The target was large ribosomal subunit protein uL29.

Target sequence: MAVGVSPGELRELTDEELAERLRESKEELFNLRFQMATGQLNNNRRLRTVRQEIARIYTVLRERELGLATGPDGKES

Starting minibinder sequence: PSTPDLIKEQIKIAKEFYLKQKKEYIASVKEKLKGASGKEKKEIIKFAKRVLKMLKSTALEFVQADIKVIKLLKEDAANQ

This is the structural model for those sequences.
Amino acid sequence: MAVGVSPGELRELTDEELAERLRESKEELFNLRFQMATGQLNNNRRLRTVRQEIARIYTVLRERELGLATGPDGKES
Amino acid sequence: PSTPDLIKEQIKIAKEFYLKQKKEYIASVKEKLKGASGKEKKEIIKFAKRVLKMLKSTALEFVQADIKVIKLLKEDAANQ
């Protein structure tokens, strides 16, 4: 629910910012799964949200490598 | 600093994070074992094996996803 207003903001990040966001999201997903395995599972919806964010980051990175992304900066990337 | 290079770095980071988490968890299990009876030790070890298996599975999932993306990028570039 936290990102319902800005679905395109990932496309405004640099590749390096996307990679950092990917790292943070993977660490969070890892921690959530660890909590699930140890019996502390209260965040099943958060697990799904974080997996979806990871998938979107990969999609944006792939689009940029292929030259499919047109950034809102328009001038320089 | 290509996109495949950034993703390759993610593989290294994921492996390092997994190894750190595994090491810390094993250390915590060893502390629990010090105060446990024989039956309690068996249950602690059984539970710990399940947790470690899940940690490994999660790490493998991340690495496999990263490798898949790198392969797709290489295939797309080769078709150019």

Every structure here was predicted, and every effect on binding was a computational judgment of the modelled interface rather than a measurement.

## Candidate 1: S2K

The binder's S2, in the loop before its first helix, only grazed target E65. I'd call S2K neutral for predicted binding, so the starting design remained the running best. Lysine also just brushed E65, apparently too loosely for the opposite charges to matter.

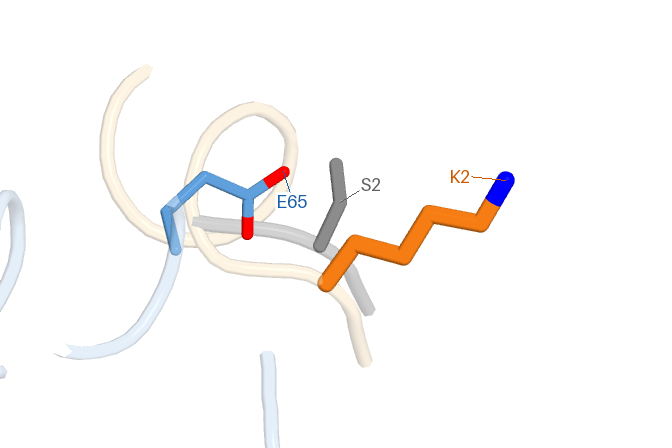
S2K beside target E65, with the old side chain in gray, the new one in orange and the target's residues in blue. Here and below, any dashes link polar atoms that lie close in one sampled model; some don't hold up in repeat predictions, and the text doesn't count them.

## Candidate 2: A27K

A27, in the binder's first helix, had no lasting contact with the target. The predicted binding outlook for A27K was neutral, and it was set aside. Lysine found no partner either, which probably explains the result.

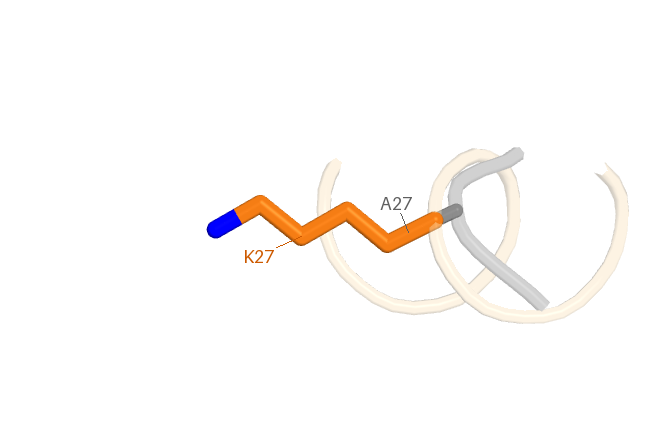
A27K, with no target residue near enough to draw.

## Candidate 3: T58M

In the binder's second helix, T58 lay against target F30 and R33 and hydrogen-bonded to the arginine. Of the running best and the T58M variant, neither was predicted to bind better, so threonine stayed.

Methionine touched target R33 and F34, and the pose shifted. The binder's first helix gained contacts with target R23 and K26, while its T3 lost contacts with target L61 and E65. These changes may have cancelled out.

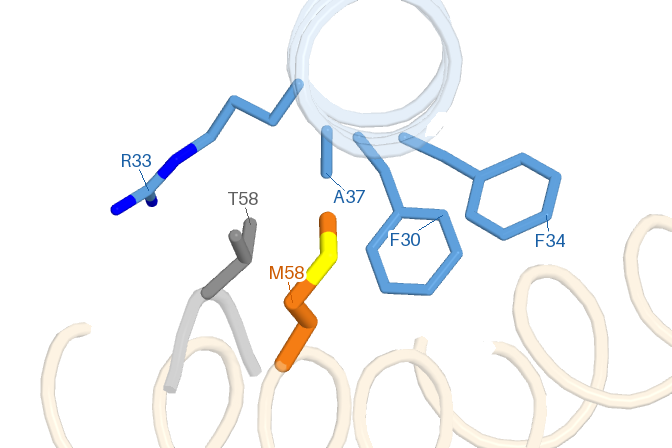
T58M with target F30, R33, F34 and A37.

## Candidate 4: Q10W

The binder's Q10, in the first helix, rested against target L22 and R23 and hydrogen-bonded to the backbone of A19. Against the running best, the Q10W variant's predicted binding was judged far worse, and it was dropped. It could not be placed reliably on the target, leaving no new contacts to interpret. Tryptophan's rigid rings may have been too bulky for this site.

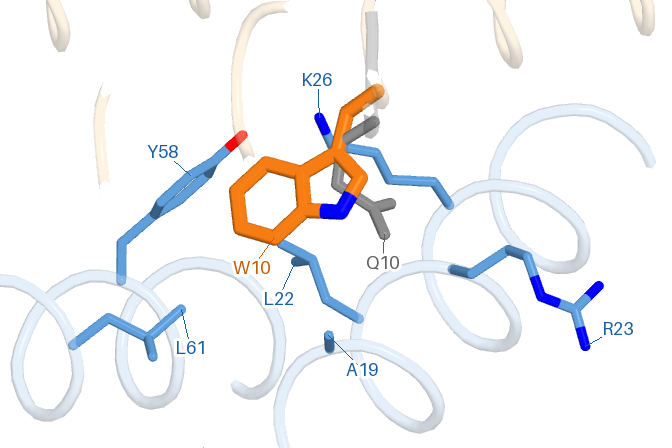
Q10W among target A19, L22, R23, K26, Y58 and L61.

## Candidate 5: Q10I

Q10I replaced the same binder glutamine, beside target A19, L22 and R23, with a compact hydrophobic residue. The modelled interaction suffered, and glutamine stayed. Again, no trustworthy pose emerged. Since isoleucine is much smaller than tryptophan, bulk alone seemed an incomplete explanation: the site may prefer a slender, flexible side chain with a polar tip.

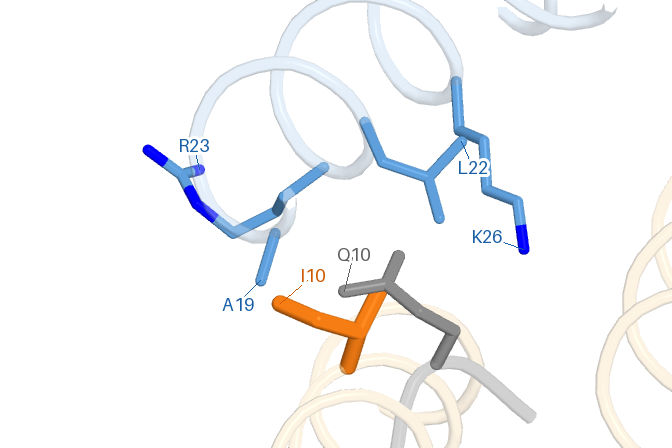
Q10I with target A19, L22, R23 and K26.

## Candidate 6: V69M

V69, in the binder's second helix, sat against target Y58. I'd call V69M a winner for predicted binding, and it became the running best. Methionine touched the same tyrosine. It may have settled against the ring more comfortably than branched valine, though the contacts alone did not explain the gain.

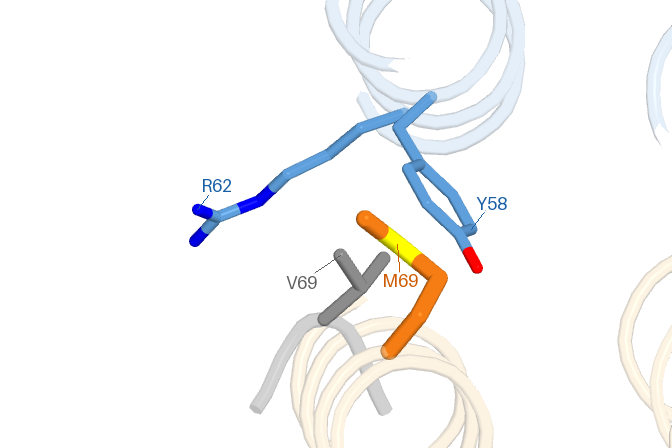
V69M beside target Y58 and R62.

## Candidate 7: Q21K

The binder's Q21, in the first helix, leaned on target F30. The computed binding outlook for Q21K was positive, and it joined V69M in the running best.

Lysine kept that contact and added a hydrogen bond to target N31, while binder Q10 gained one to the backbone of target R23. Lysine probably suited the spot because its carbon chain can lie along a ring while its amine reaches a polar neighbor.

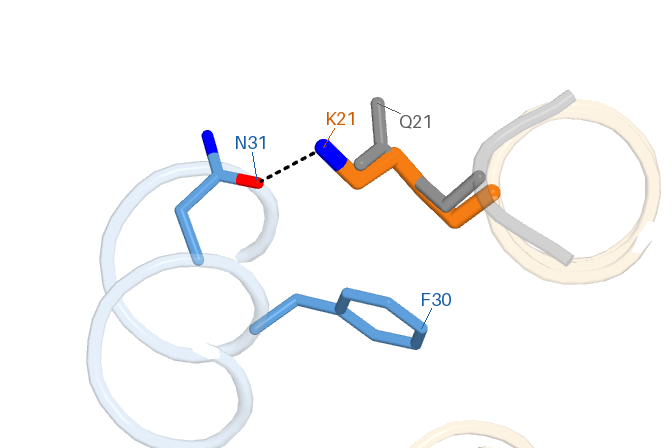
Q21K with target F30 and N31.

## Candidate 8: F62Y

F62Y added a hydroxyl to a ring in the binder's second helix that nestled among target K26, L29 and F30. Of the two designs, the running best was predicted to be the far better binder, and it stood.

Tyrosine hydrogen-bonded to target R33 but lost F30. Binder M54 also lost target F34, and binder T58 its bond to R33. Accommodating the polar hydroxyl probably disturbed the surrounding hydrophobic packing.

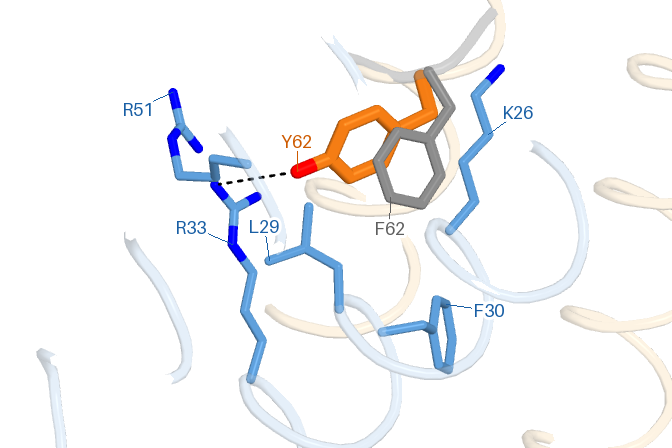
F62Y among target K26, L29, F30, R33 and R51.

## Candidate 9: T3R

At the start of the binder's first helix, T3 touched target L61 and hydrogen-bonded to E65. Compared with the running best, the T3R variant's predicted binding was judged better, and the mutation was carried forward.

Arginine formed salt bridges with target D15 and E65, lay against L61, R64 and E76, and hydrogen-bonded to the backbone of K75. Binder D76 and A77 also gained contact with target E65. A long, positive side chain likely suited this acidic patch by spanning partners that threonine could not.

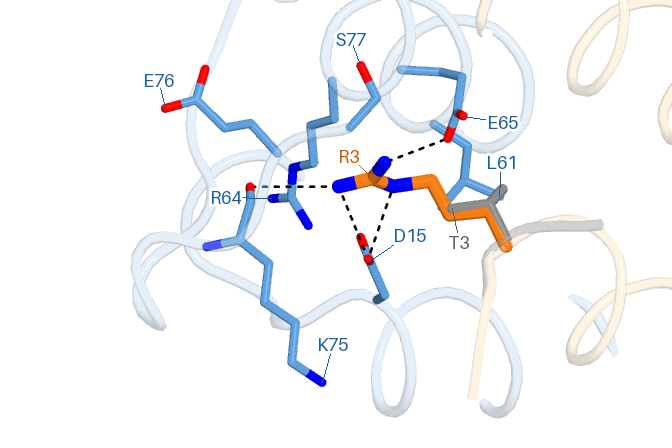
T3R with target D15, L61, R64, E65, K75, E76 and S77.

## Candidate 10: V51L

V51, in the binder's second helix, contacted target F34, A37 and T38. The predicted interaction was essentially unaffected by V51L, so valine stayed. Leucine retained only F34, suggesting that the other contacts contributed little at this position.

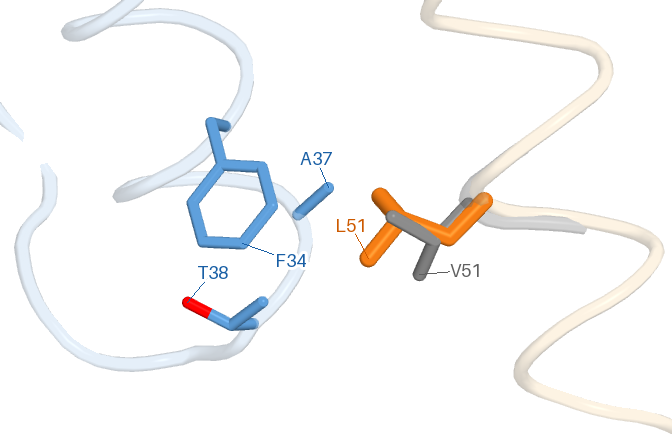
V51L beside target F34, A37 and T38.

## Candidate 11: A65L

The binder's A65, in the second helix, made only glancing contact with target Y58. I'd call A65L neutral for predicted binding, and it was not kept. Leucine hardly reached the tyrosine either, so its extra hydrophobic surface apparently went unused.

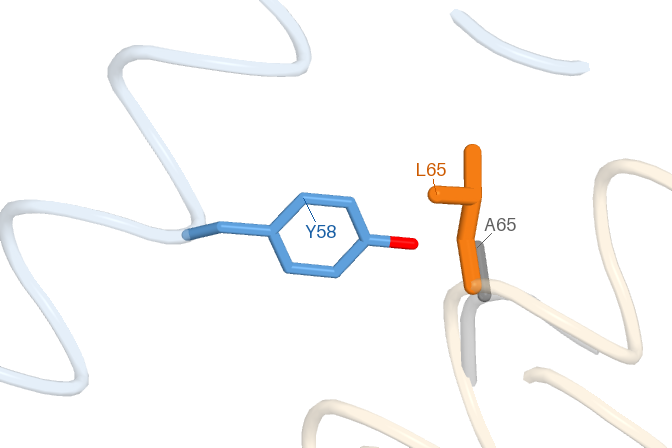
A65L near target Y58.

## Candidate 12: L55M, T58Q, M69A, A78L

These mutations all fell in the binder's second helix. L55 had touched target F30 and F34, while T58 met target F30 and hydrogen-bonded to R33. Binder M69 lay against target Y58 and R62, and binder A78 had no regular partner. The set's predicted binding outlook was positive, and it became the running best.

M55 kept its predecessor's contacts, and Q58 did so while adding target L29. A69 retained only target Y58, and L78 stayed free. Elsewhere, binder Q10 traded packing against target R23 for A19, binder A65 settled onto target Y58, and binder L73 reached target L61. The helix may have seated more closely, but no single mutation could be credited, including the replacement of the previously helpful M69.

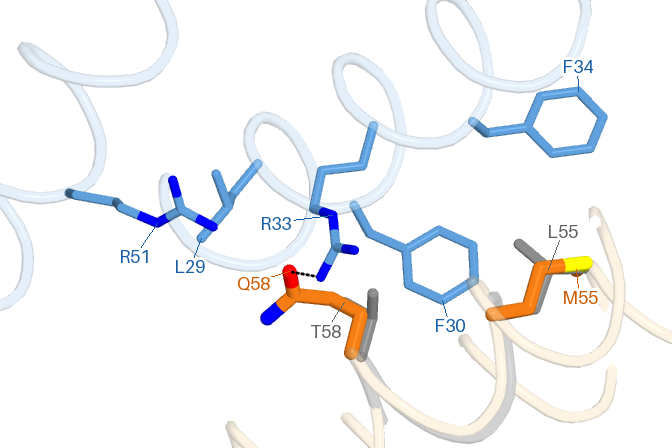
T58Q and L55M with target L29, F30, R33, F34 and R51.

## Candidate 13: A65G

A65G removed the binder methyl group that now rested on target Y58. Neither the running best nor the variant was the better predicted binder, so alanine stayed.

Glycine scarcely touched the tyrosine, but binder I7 picked up contact with it, perhaps compensating. Binder Q10 also lost its hydrogen bonds to the target backbone, hinting that those bonds alone did not explain the preference for glutamine there.

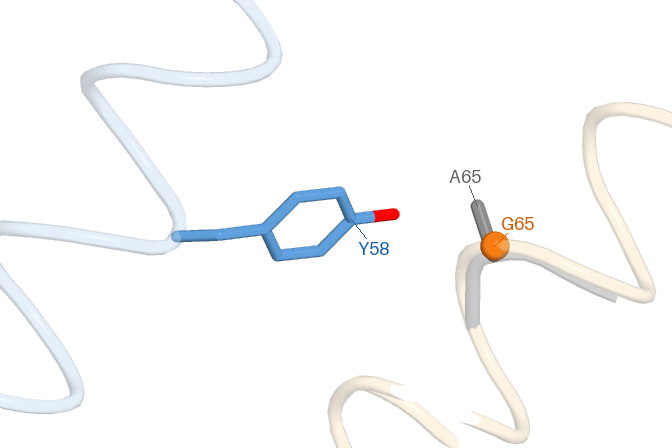
A65G next to target Y58.

## Candidate 14: P1I, F17H, Q58Y, L72Y

P1, in the binder's opening loop, skimmed target E16 and K75, and F17, in its first helix, lay on target E27 and F30. In its second helix, Q58 engaged target L29, F30 and R33, and L72 met target R62. Set against the running best, this variant's computed binding was judged far worse, and it was discarded.

H17 and Y72 kept the old partners, with histidine adding a hydrogen bond to target N31, while I1 only brushed target E16. Binder Y58 lost target L29 and the bond to R33, and binder R3 let go of target K75 and E76. A more polar ring beside target F30 may have hurt, but the cause could not be isolated.

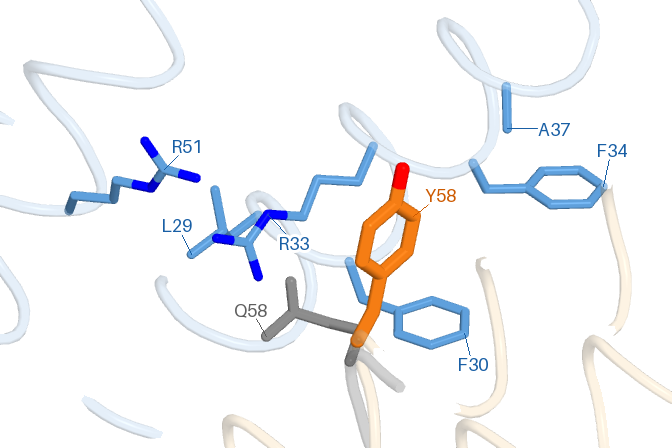
Q58Y among target L29, F30, R33, F34, A37 and R51.

## Candidate 15: P1R, I7S, F62S, D66E

Binder P1 lightly touched target E16 and K75, as first-helix I7 did target L22, Y58 and L61. Binder F62 sat among target K26, L29 and F30. One turn along the second helix, D66 formed a salt bridge with target K26 and a hydrogen bond with Y58. The predicted interaction suffered badly with these mutations, and the running best stood.

No dependable pose was found. Losing the F62 ring was a plausible cause, given that position's sensitivity to tyrosine, though the longer acid at binder position 66 or the other mutations could have contributed.

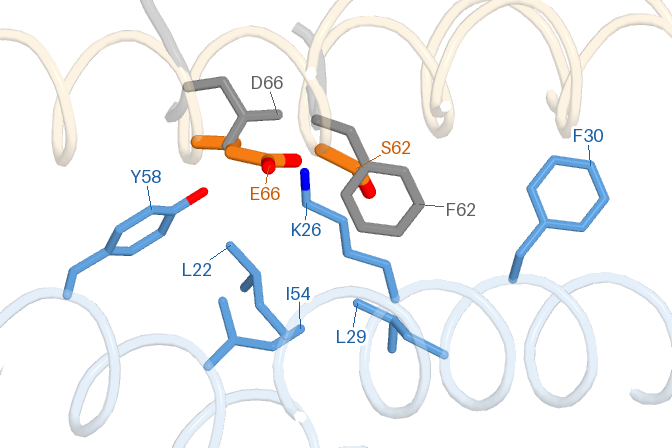
F62S and D66E laid onto the earlier design's pose, with target L22, K26, L29, F30, I54 and Y58.

## Candidate 16: Q58W

The binder's Q58 lay across target L29, F30 and R33, hydrogen-bonding to the last. I'd call Q58W neutral for expected binding, and glutamine was retained.

Tryptophan gave up L29 and the hydrogen bond but covered target F30, R33, F34 and A37. Meanwhile, binder F47, V51 and M54 lost contact with target T38, A37 and R33, respectively. The large ring seemed to gain its packing at its neighbors' expense.

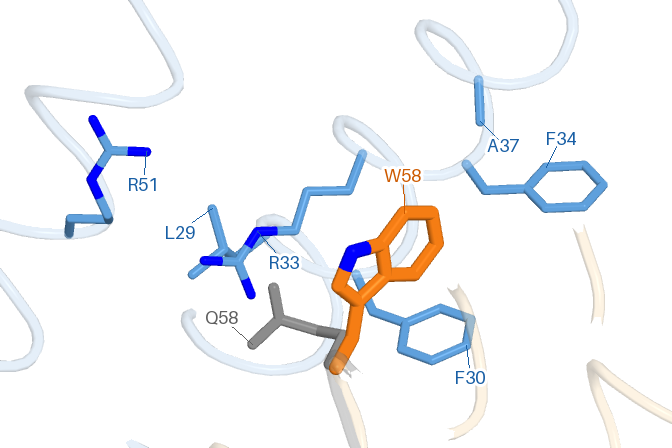
Q58W with target L29, F30, R33, F34, A37 and R51.

## Candidate 17: D5E, Q58M, A65G, L73F

D5, in the binder's first helix, had no stable partner. Along its second helix, Q58 bonded to target R33, A65 touched target Y58, and L73 met target L61, R62 and E65. The modelled binding outlook for this combination was negative, and it was left behind.

E5 remained unengaged and F73 kept leucine's partners. M58 preserved the packing without the hydrogen bond, and G65 hardly reached the tyrosine. Binder R3 lost target E76, and binder V51 and M54 lost target A37. Both M58 and G65 had been tolerated singly, so small losses may have added up, or the bulkier F73 may have fitted poorly.

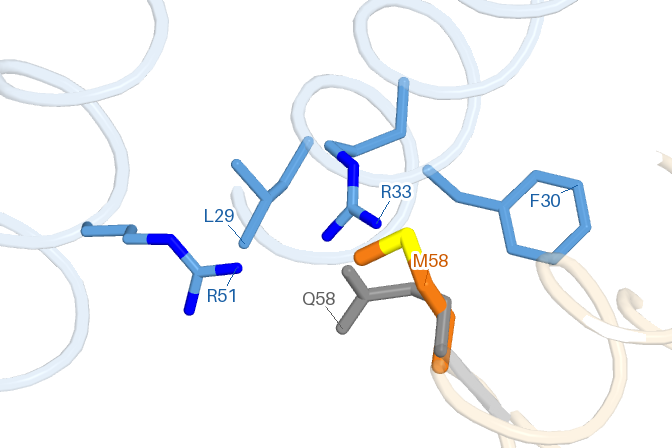
Q58M beside target L29, F30, R33 and R51.

## Candidate 18: R3N, F62I, A65Y, A77L

Binder R3 bridged target D15 and E65, and binder F62 rested among target K26, L29 and F30. Farther along the second helix, A65 and A77 touched target Y58 and E65, respectively. Between this variant and the running best, the predictions strongly favored the running best, which stayed.

N3 held on to target L61 and E65 but made no salt bridges, and I62 lost target L29. Y65 reached target I54 as well as Y58, and L77 moved to target L66. Binder K21 also lost its bond to target N31. The new packing probably could not make up for the missing charge and aromatic ring, although the effects were not separable.

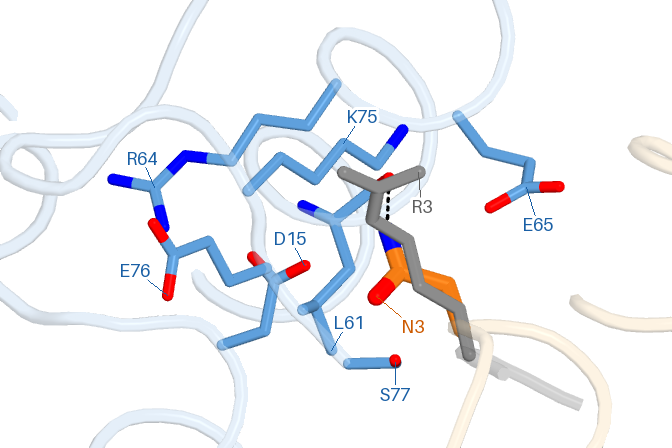
R3N with target D15, L61, R64, E65, K75, E76 and S77.

## Candidate 19: L6H, Q10W, L72Q, L73N

In the binder's first helix, L6 covered target D15, E16 and A19, and Q10 bonded to the backbone of target A19 and R23. In its second, L72 and L73 both lay on target R62, with the latter also touching L61 and E65. Weighed against the running best, this variant's predicted binding was judged far worse, and it was not adopted.

H6 had no lasting contact, Q72 only grazed target R62, and N73 kept just target E65. W10 lay against target A19, L22 and L61, while binder R3 lost contacts with target D15, L61 and K75. Q10W had been very damaging alone, and replacing the leucines with polar residues probably removed useful packing as well.

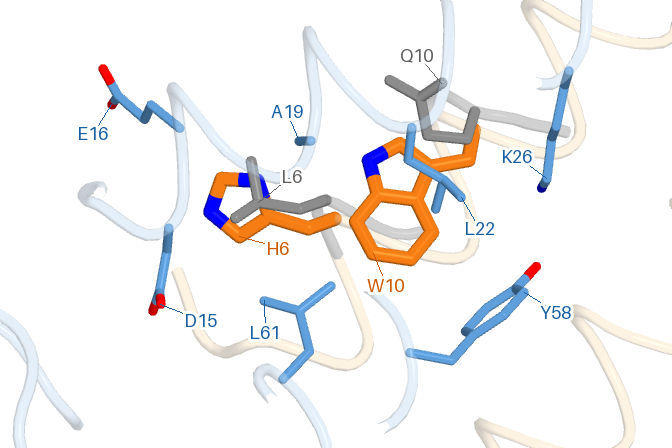
Q10W and L6H among target D15, E16, A19, L22, K26, Y58 and L61.

## What the predictions favored

The best design overall was candidate 12, whose predicted binding was far better than the starting design's and whose interface was modelled with confidence. It carried T3R, Q21K, L55M, T58Q, V69A (by way of methionine) and A78L.

Final sequence: PSRPDLIKEQIKIAKEFYLKKKKEYIASVKEKLKGASGKEKKEIIKFAKRVLKMMKSQALEFVQADIKAIKLLKEDALNQ

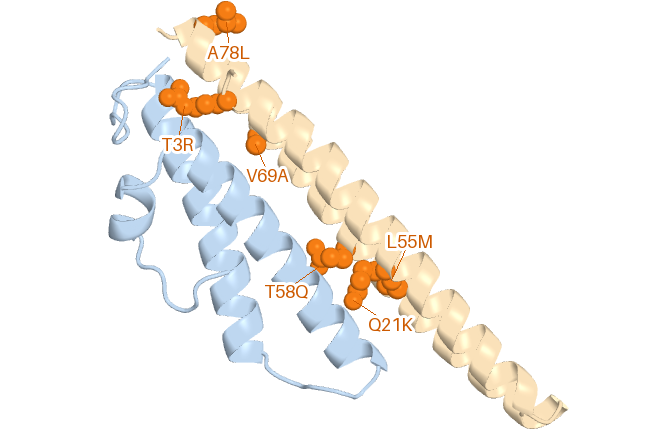
The whole final complex, with the target in pale blue, the binder in pale orange and the side chains that differ from the start as orange spheres.

The predictions favored a binder that covered the target's L29, F30 and F34 patch with aromatic and hydrophobic side chains. The binder's F17, Y18, Y25, V51, M54, M55 and F62 did this, and every variant that replaced F62 fared far worse. Toward the other end, binder leucines 6, 72 and 73 supplied further packing, though they were changed only alongside other residues.

Around that packing, the predictions favored polar side chains with partners in reach. These were arginine at binder position 3 for target D15 and E65, lysine at 21 for target F30 and N31, and glutamine at 10 beside target A19 and L22. Binder E61, D66 and D76 formed salt bridges with target R33, K26 and R62, respectively, but were never tested alone.

Binder positions 51, 58 and 65 were more forgiving, and extra bulk alone brought no predicted gain there. At 69, methionine outperformed valine, while alanine served in the best combination. The predictions argued against tryptophan or isoleucine at 10 and against even an added hydroxyl at 62, and they gave no reward for lysines with no target partner close by.